Designing a nanobody against CusF

An arginine stands out on one strand of CusF, a copper and silver efflux protein, amid a site rich in prolines and methionines. The binder is a 122-residue nanobody.

Target sequence: MKKVMMFFVACALTATSAMADEHDAMTEGELRKIDQAGQRVTLRHGPIDNLKMPPMTMVFRVQDASDLEGLTAGDKVRFHAEEENGSYVVTELEKAD

Starting nanobody: QLQLVESGGGLVQPGGSLRLSCEASGFTFSDVGTGWYRQAPGKQRELVAFIYREGSTYYADSVKGRFTISRDNAKNTVYLQMNSLRPEDTAIYYCATVRDGESGNGPPYMYWGKGTPVTVSS

The predicted pose of the binder on its target:
């Protein structure tokens, strides 16, 4: 009887997902300008599906200033943006290379 | 009076070509991005091609290599060259513009033309 082996199938690994990708849809863009002091970026981006936003160049607030580290103007990026109280905010931002 | 007027649509056989034009009046294309969108019966409107204010382009995967967007600022006109047309390209094609935005100014403004129908059929 191998009852112990059946109970050892680890369903508990889901708790390790705290670092997991919680990404909603990511948008591609090119970083045109960084305002580190103001926590803003200018992105030339493709369509943003979750906002039903067309391609454009737009200034966004950045939620977490640490996401700006290592980025420079001209970098290709992937990002997620949301609407907050009539403003648009980048909640995830990473270099795409 | 701001206007976008599309032209150049029509009936064409599969494998054929059409060139759509979008002429603006009351504003200049140099200050905006401009896109071509299409809507087939019973489907959502979808982006086909886009030209940014500075001249870079973007294409939907379904039309890459077949369609080319271009702009002539002297004529205040944006074009869509459609080659190797397929029956699934049948739709009403719309020209639309969008201004570059800044966070906190509300949603970006888009202004739409009235559309030009394209039918690709044997």
């Amino acid at each position: 009887m191998k009852k112990v082996m059946m109970f050892f199938v680890a369903c508990a690994l889901t708790a390790t997902s705290a670092m997991a990708d919680e990404h909603d849809a990511m948008t591609e863009g090119e970083l045109r300008k960084i305002d580190q002091a103001g926590q803003r970026v200018t992105l030339r981006h493709g369509p943003i599906d979750n906002l039903k936003m067309p391609p454009m160049t737009m200034v966004f607030r950045v939620q977490d200033a640490s996401d700006l580290e290592g980025l420079t103007a001209g970098d290709k990026v992937r990002f997620h943006a949301e609407e907050e109280n009539g403003s648009y905010v980048v909640t995830e931002l990473e270099k795409a290379d | 009076q701001l206007q976008l007027v599309e032209s150049g649509g029509g009936l064409v056989q599969p494998g054929g070509s059409l060139r759509l034009s979008c002429e603006a009046s009351g504003f200049t294309f140099s200050d905006v991005g401009t896109g071509w969108y299409r809507q087939a019966p019973g489907k959502q409107r979808e982006l086909v091609a886009f030209i940014y204010r500075e001249g870079s382009t973007y294409y939907a995967d379904s039309v890459k290599g077949r369609f080319t967007i271009s702009r002539d600022n002297a004529k205040n006109t944006v074009y869509l060259q459609m080659n190797s047309l397929r029956p699934e390209d049948t739709a009403i094609y719309y020209c639309a513009t969008v201004r570059d935005g800044e966070s906190g100014n509300g949603p970006p403004y888009m202004y739409w033309g009235k559309g030009t129908p394209v039918t690709v059929s044997s």

Numbering runs sequentially along each chain and follows no antibody scheme. The arginine, target R44, faces the binder's CDR2 loop, while CDR3 lies along target M53 to T57. All structures and binding outcomes here are computed, and none has been checked by experiment. Each design mutates the running best, which is initially the starting nanobody.

1. Say we engineer F to I at position 50 and G to S at position 104. In CDR2, F50 rests on target P55; in CDR3, G104 has no steady contact. Gain, loss, or no real change? Prediction: loss. The nanobody can no longer be placed reliably. Losing an aromatic ring against proline is a plausible cause, but neither mutation is tested alone.

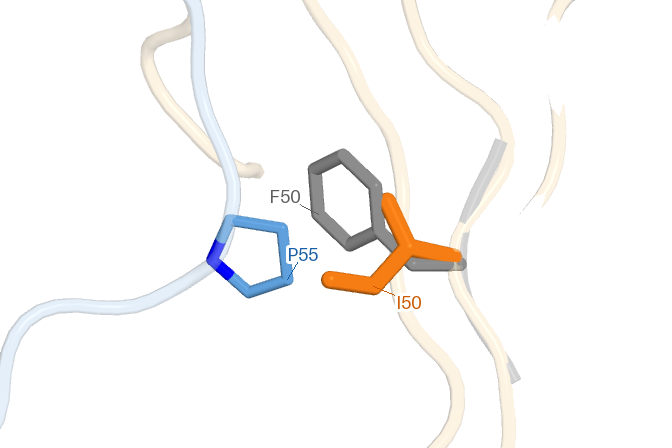
F to I at position 50, overlaid on the earlier pose, with the old side chain gray, the new one orange and target P55 blue. Only one of the repeated predictions is pictured each time, with dashes for its possible hydrogen bonds; the description keeps to bonds found in a majority of the models.

2. Binder S56, in CDR2, hydrogen-bonds to target R44. Would S to D at position 56 be preferred over the running best? Prediction: no, neither binds better. D56 forms a salt bridge with the arginine, but sits near the like-charged target E30, and binder D100 loses its hold on target T57. These effects may cancel.

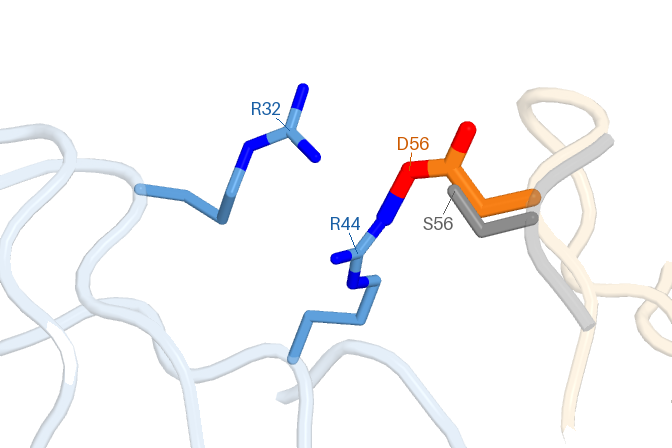
S to D at position 56, with target R32 and R44.

3. In CDR2, E54 forms a salt bridge with target R44; in CDR3, G101 shares a backbone hydrogen bond with target T57. Do E to D at position 54 and G to T at position 101 compromise recognition? Prediction: no, recognition is essentially unaffected. Both interactions survive, suggesting that the shorter acid still reaches the arginine.

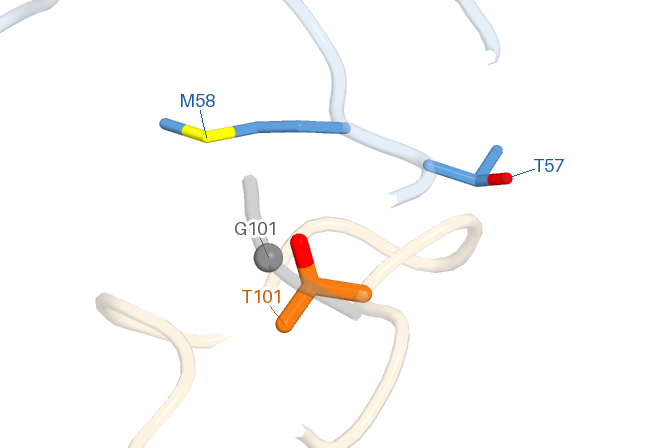
G to T at position 101, with target T57 and M58.

4. In CDR3, E102 grazes target V59 and M110 rests on target P54. Do E to I at position 102 and M to L at position 110 favor or disfavor binding? Prediction: they do neither. L110 keeps the proline contact. I102 settles against target T57 while binder D100 lets go of it, perhaps an even trade.

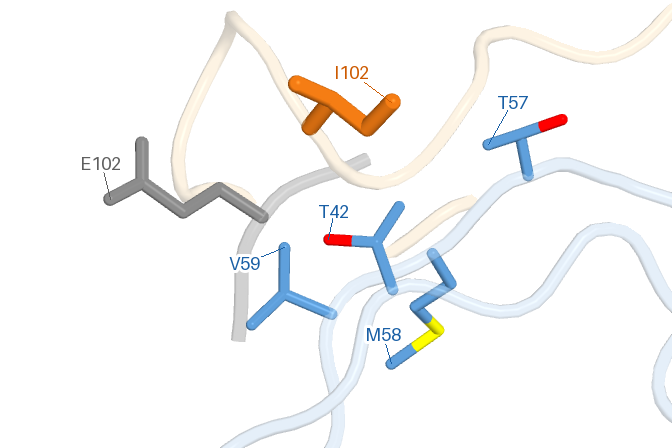
E to I at position 102, with target T42, T57, M58 and V59, the old binder overlaid on the new pose.

5. Binder D100, in CDR3, touches target T57 and hydrogen-bonds to its backbone. Is D to Y at position 100 a gain-of-affinity mutation? Prediction: no, affinity is about unchanged. Y100 lies against target M56 instead, and binder G101 also loses its bond to target T57. Nonpolar contact may compensate for the missing hydrogen bonds.

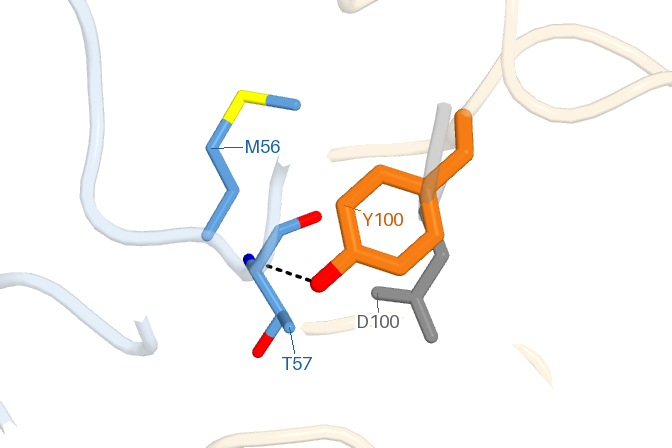
D to Y at position 100, with target M56 and T57, the old binder overlaid on the new pose.

6. Say we replace that same partner of target T57 with D to M at position 100. Gain, loss, or no real change? Prediction: no real change. M100 also meets target M56, which may offset several costs: binder G101 loses its backbone bond, binder P108 leaves target M53, and binder D61 approaches the like-charged target E28.

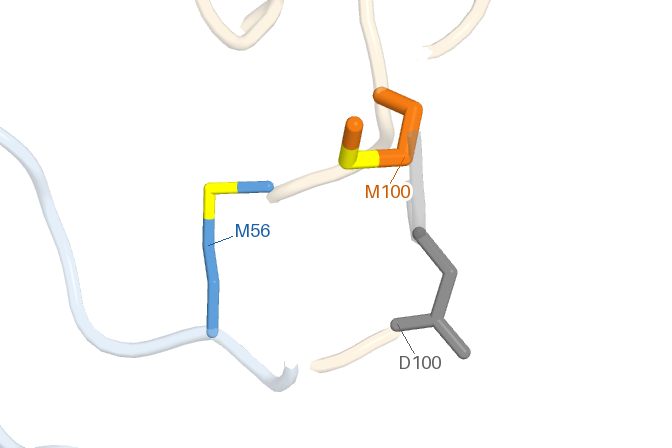
D to M at position 100, with target M56, the old binder overlaid on the new pose.

7. Binder Y52, in CDR2, nestles against target R44, P55 and M56 and hydrogen-bonds to the backbone of target H45. Would Y to F at position 52 be preferred? Prediction: no, neither binds better. The ring keeps its neighbors, though the hydrogen bond goes, as do binder D100's contacts with target T57. The hydroxyl appears dispensable.

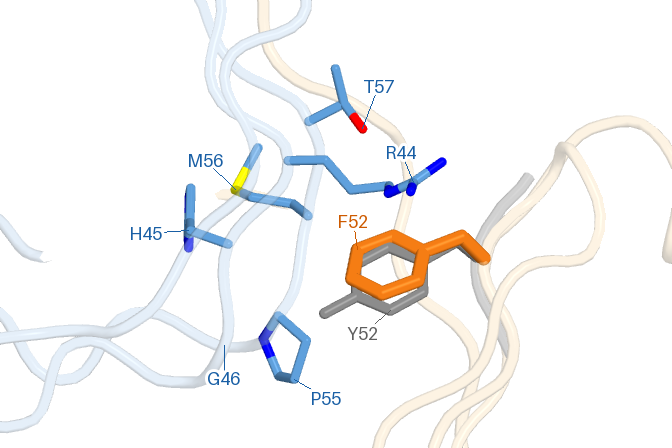
Y to F at position 52, with target R44 to G46 and P55 to T57.

8. Binder Y58, in CDR2, covers target G46 and P47. Does Y to F at position 58 compromise recognition? Prediction: no, recognition is essentially unaffected. F58 covers the same loop residues, so the ring probably does the work. The starting nanobody remains the running best.

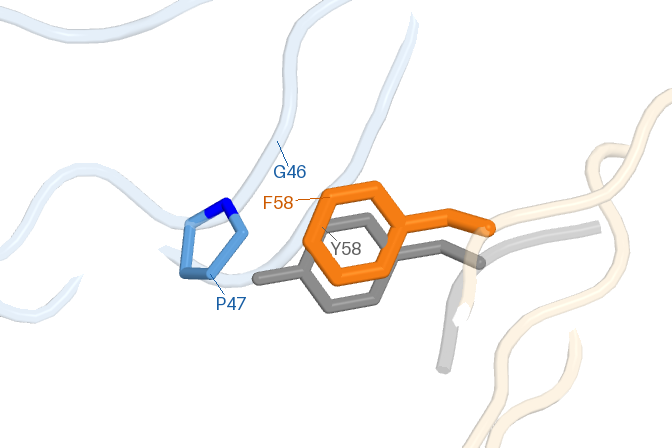
Y to F at position 58, with target G46 and P47.

9. Binder G101 pairs with target T57, backbone to backbone. Does G to D at position 101 favor or disfavor binding? Prediction: it favors binding, and this design becomes the running best. D101 keeps that bond and adds a backbone bond to target V59. Being less flexible than glycine, aspartate may help align CDR3 with the target strand.

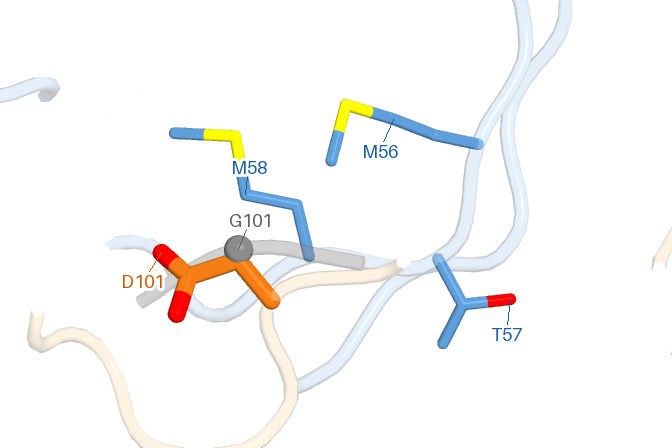
G to D at position 101, with target M56, T57 and M58.

10. Binder R99, in CDR3, only brushes target M56. Is R to Y at position 99 a gain-of-affinity mutation? Prediction: yes, affinity improves, and Y99 joins D101 in the running best. The tyrosine's contact is just as faint, so the contacts do not explain the gain.

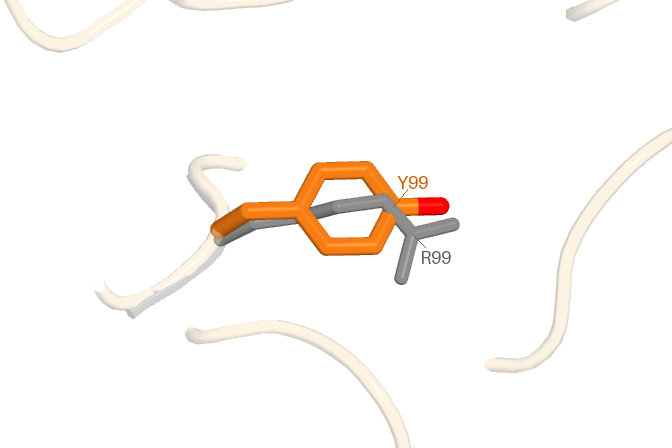
R to Y at position 99, with no target residue near enough to draw.

11. Say we engineer D to T at position 101, whose backbone bonds to target T57 and V59. Gain, loss, or no real change? Prediction: a large loss. T101 loses both bonds and hardly reaches target T57. Threonine is tolerated in design 3, but there it has no bond to target V59 to lose. Aspartate seems better at supporting the longer pairing.

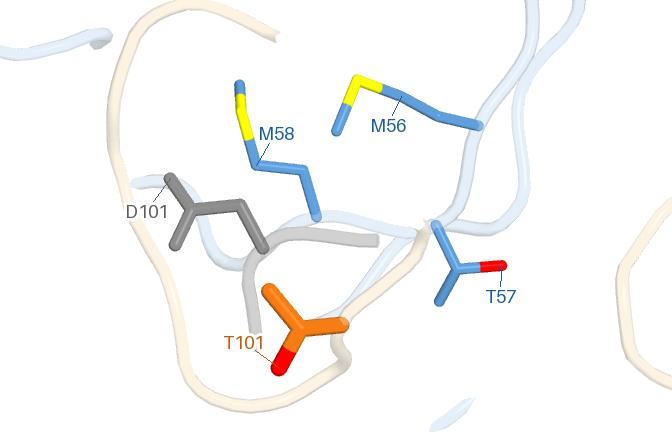
D to T at position 101, with target M56, T57 and M58.

12. Binder E54 pairs with the charge of target R44, and binder E102 now leans on target T57. Would a design with E to L at position 54 and E to V at position 102 be preferred? Prediction: no, the running best binds far better. No dependable pose emerges. Leucine cannot form the salt bridge, a likely cost, though valine may contribute too.

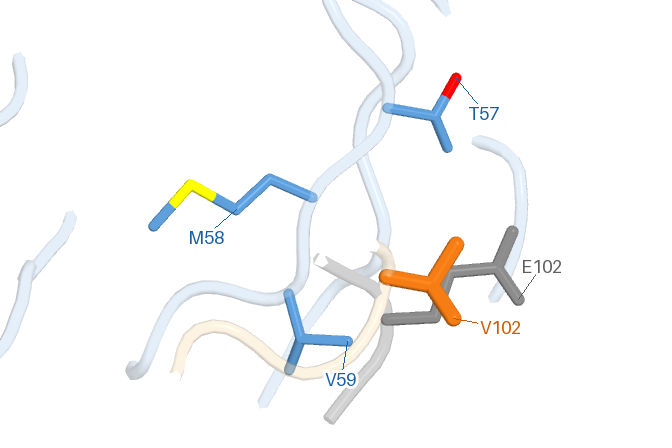
E to V at position 102, with target T57, M58 and V59.

13. Neither G33 in CDR1 nor G106 in CDR3 touches the target consistently. Do G to N at position 33 and G to D at position 106 compromise recognition? Prediction: no, recognition improves, and both are carried forward. N33 meets target M56, binder F50 gains target P54, and binder Y58 gains target P55. D106 makes no steady contact. Fuller packing may explain the gain, but neither mutation can be credited alone.

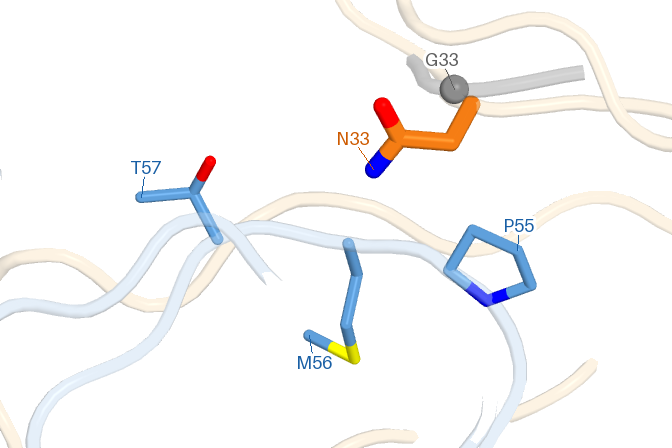
G to N at position 33, with target P55, M56 and T57.

14. Binder P108, in CDR3, now sits against target M56, M58 and Y88. Does P to A at position 108 favor or disfavor binding? Prediction: it strongly disfavors binding. The pose changes, and A108 keeps only target M58 while adding a backbone bond to target V59. Proline's ring probably both fills this nonpolar patch and shapes the loop.

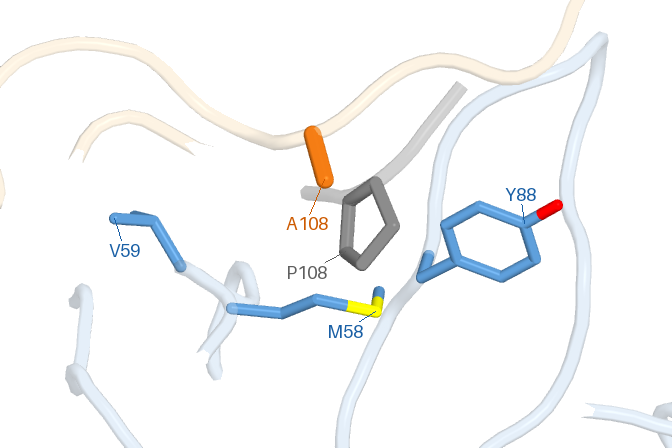
P to A at position 108, with target M58, V59 and Y88, the old binder overlaid on the new pose.

15. Binder E54 still forms its salt bridge with target R44. Is E to Q at position 54 a gain-of-affinity mutation? Prediction: no, it sharply reduces affinity. Q54 has no lasting contact, and binder N33, F50 and Y52 lose target M56, P55 and R44, respectively. Binder Y37 picks up target K52, and binder L47 picks up target P54. Since glutamine is similar in size but neutral, the charge likely anchors CDR2.

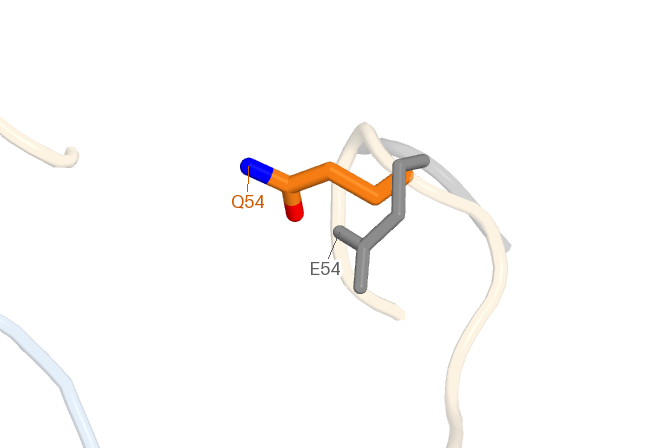
E to Q at position 54, the old binder overlaid on the new pose, with no target residue near enough to draw.

16. Say we engineer E to P at position 102, which rests on target T57. Gain, loss, or no real change? Prediction: a large loss. P102 only skims target T42, T57 and V59. Binder D101 loses both backbone bonds, and binder P108 leaves target Y88. Proline's constrained backbone probably disrupts the strand pairing beside it.

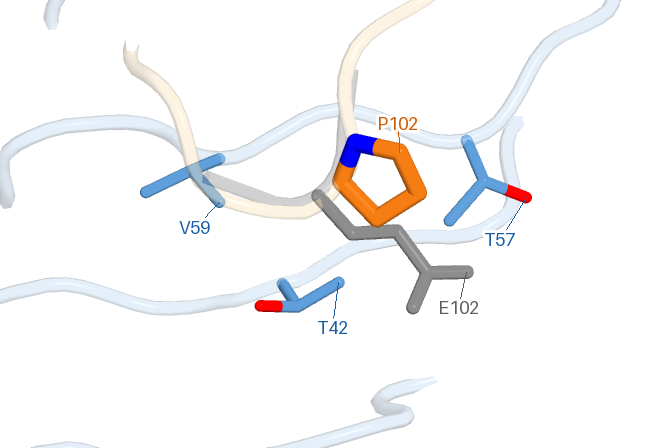
E to P at position 102, with target T42, T57 and V59.

The best overall is design 13, which carries N33, Y99, D101 and D106. Its interface is modelled with confidence, and it is predicted to bind far better than the start.

Final nanobody: QLQLVESGGGLVQPGGSLRLSCEASGFTFSDVNTGWYRQAPGKQRELVAFIYREGSTYYADSVKGRFTISRDNAKNTVYLQMNSLRPEDTAIYYCATVYDDESGNDPPYMYWGKGTPVTVSS

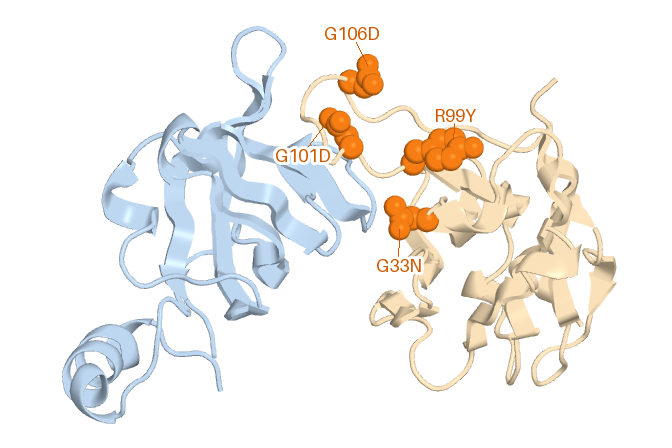
The final complex, with the target pale blue, the binder pale orange and side chains that differ from the start as orange spheres.

The predictions favor an acid at binder position 54 facing target R44, aspartate at binder 101 for backbone pairing with target T57 and V59, and proline at binder 108 against target M56, M58 and Y88. Aromatic rings at binder 50, 52 and 58 cover the target's proline-rich loops, flanked by nonpolar binder L47, V98 and M110. Binder Y99 and the pair N33 and D106 are also favored, for less certain reasons.

In the starting nanobody, the predictions tolerate aspartate at 56, tyrosine or methionine at 100, and loss of the hydroxyl at 52 or 58. They argue against neutralizing binder 54, replacing D101 with threonine, putting proline at 102, trimming P108 to alanine and, more tentatively, removing the ring at 50.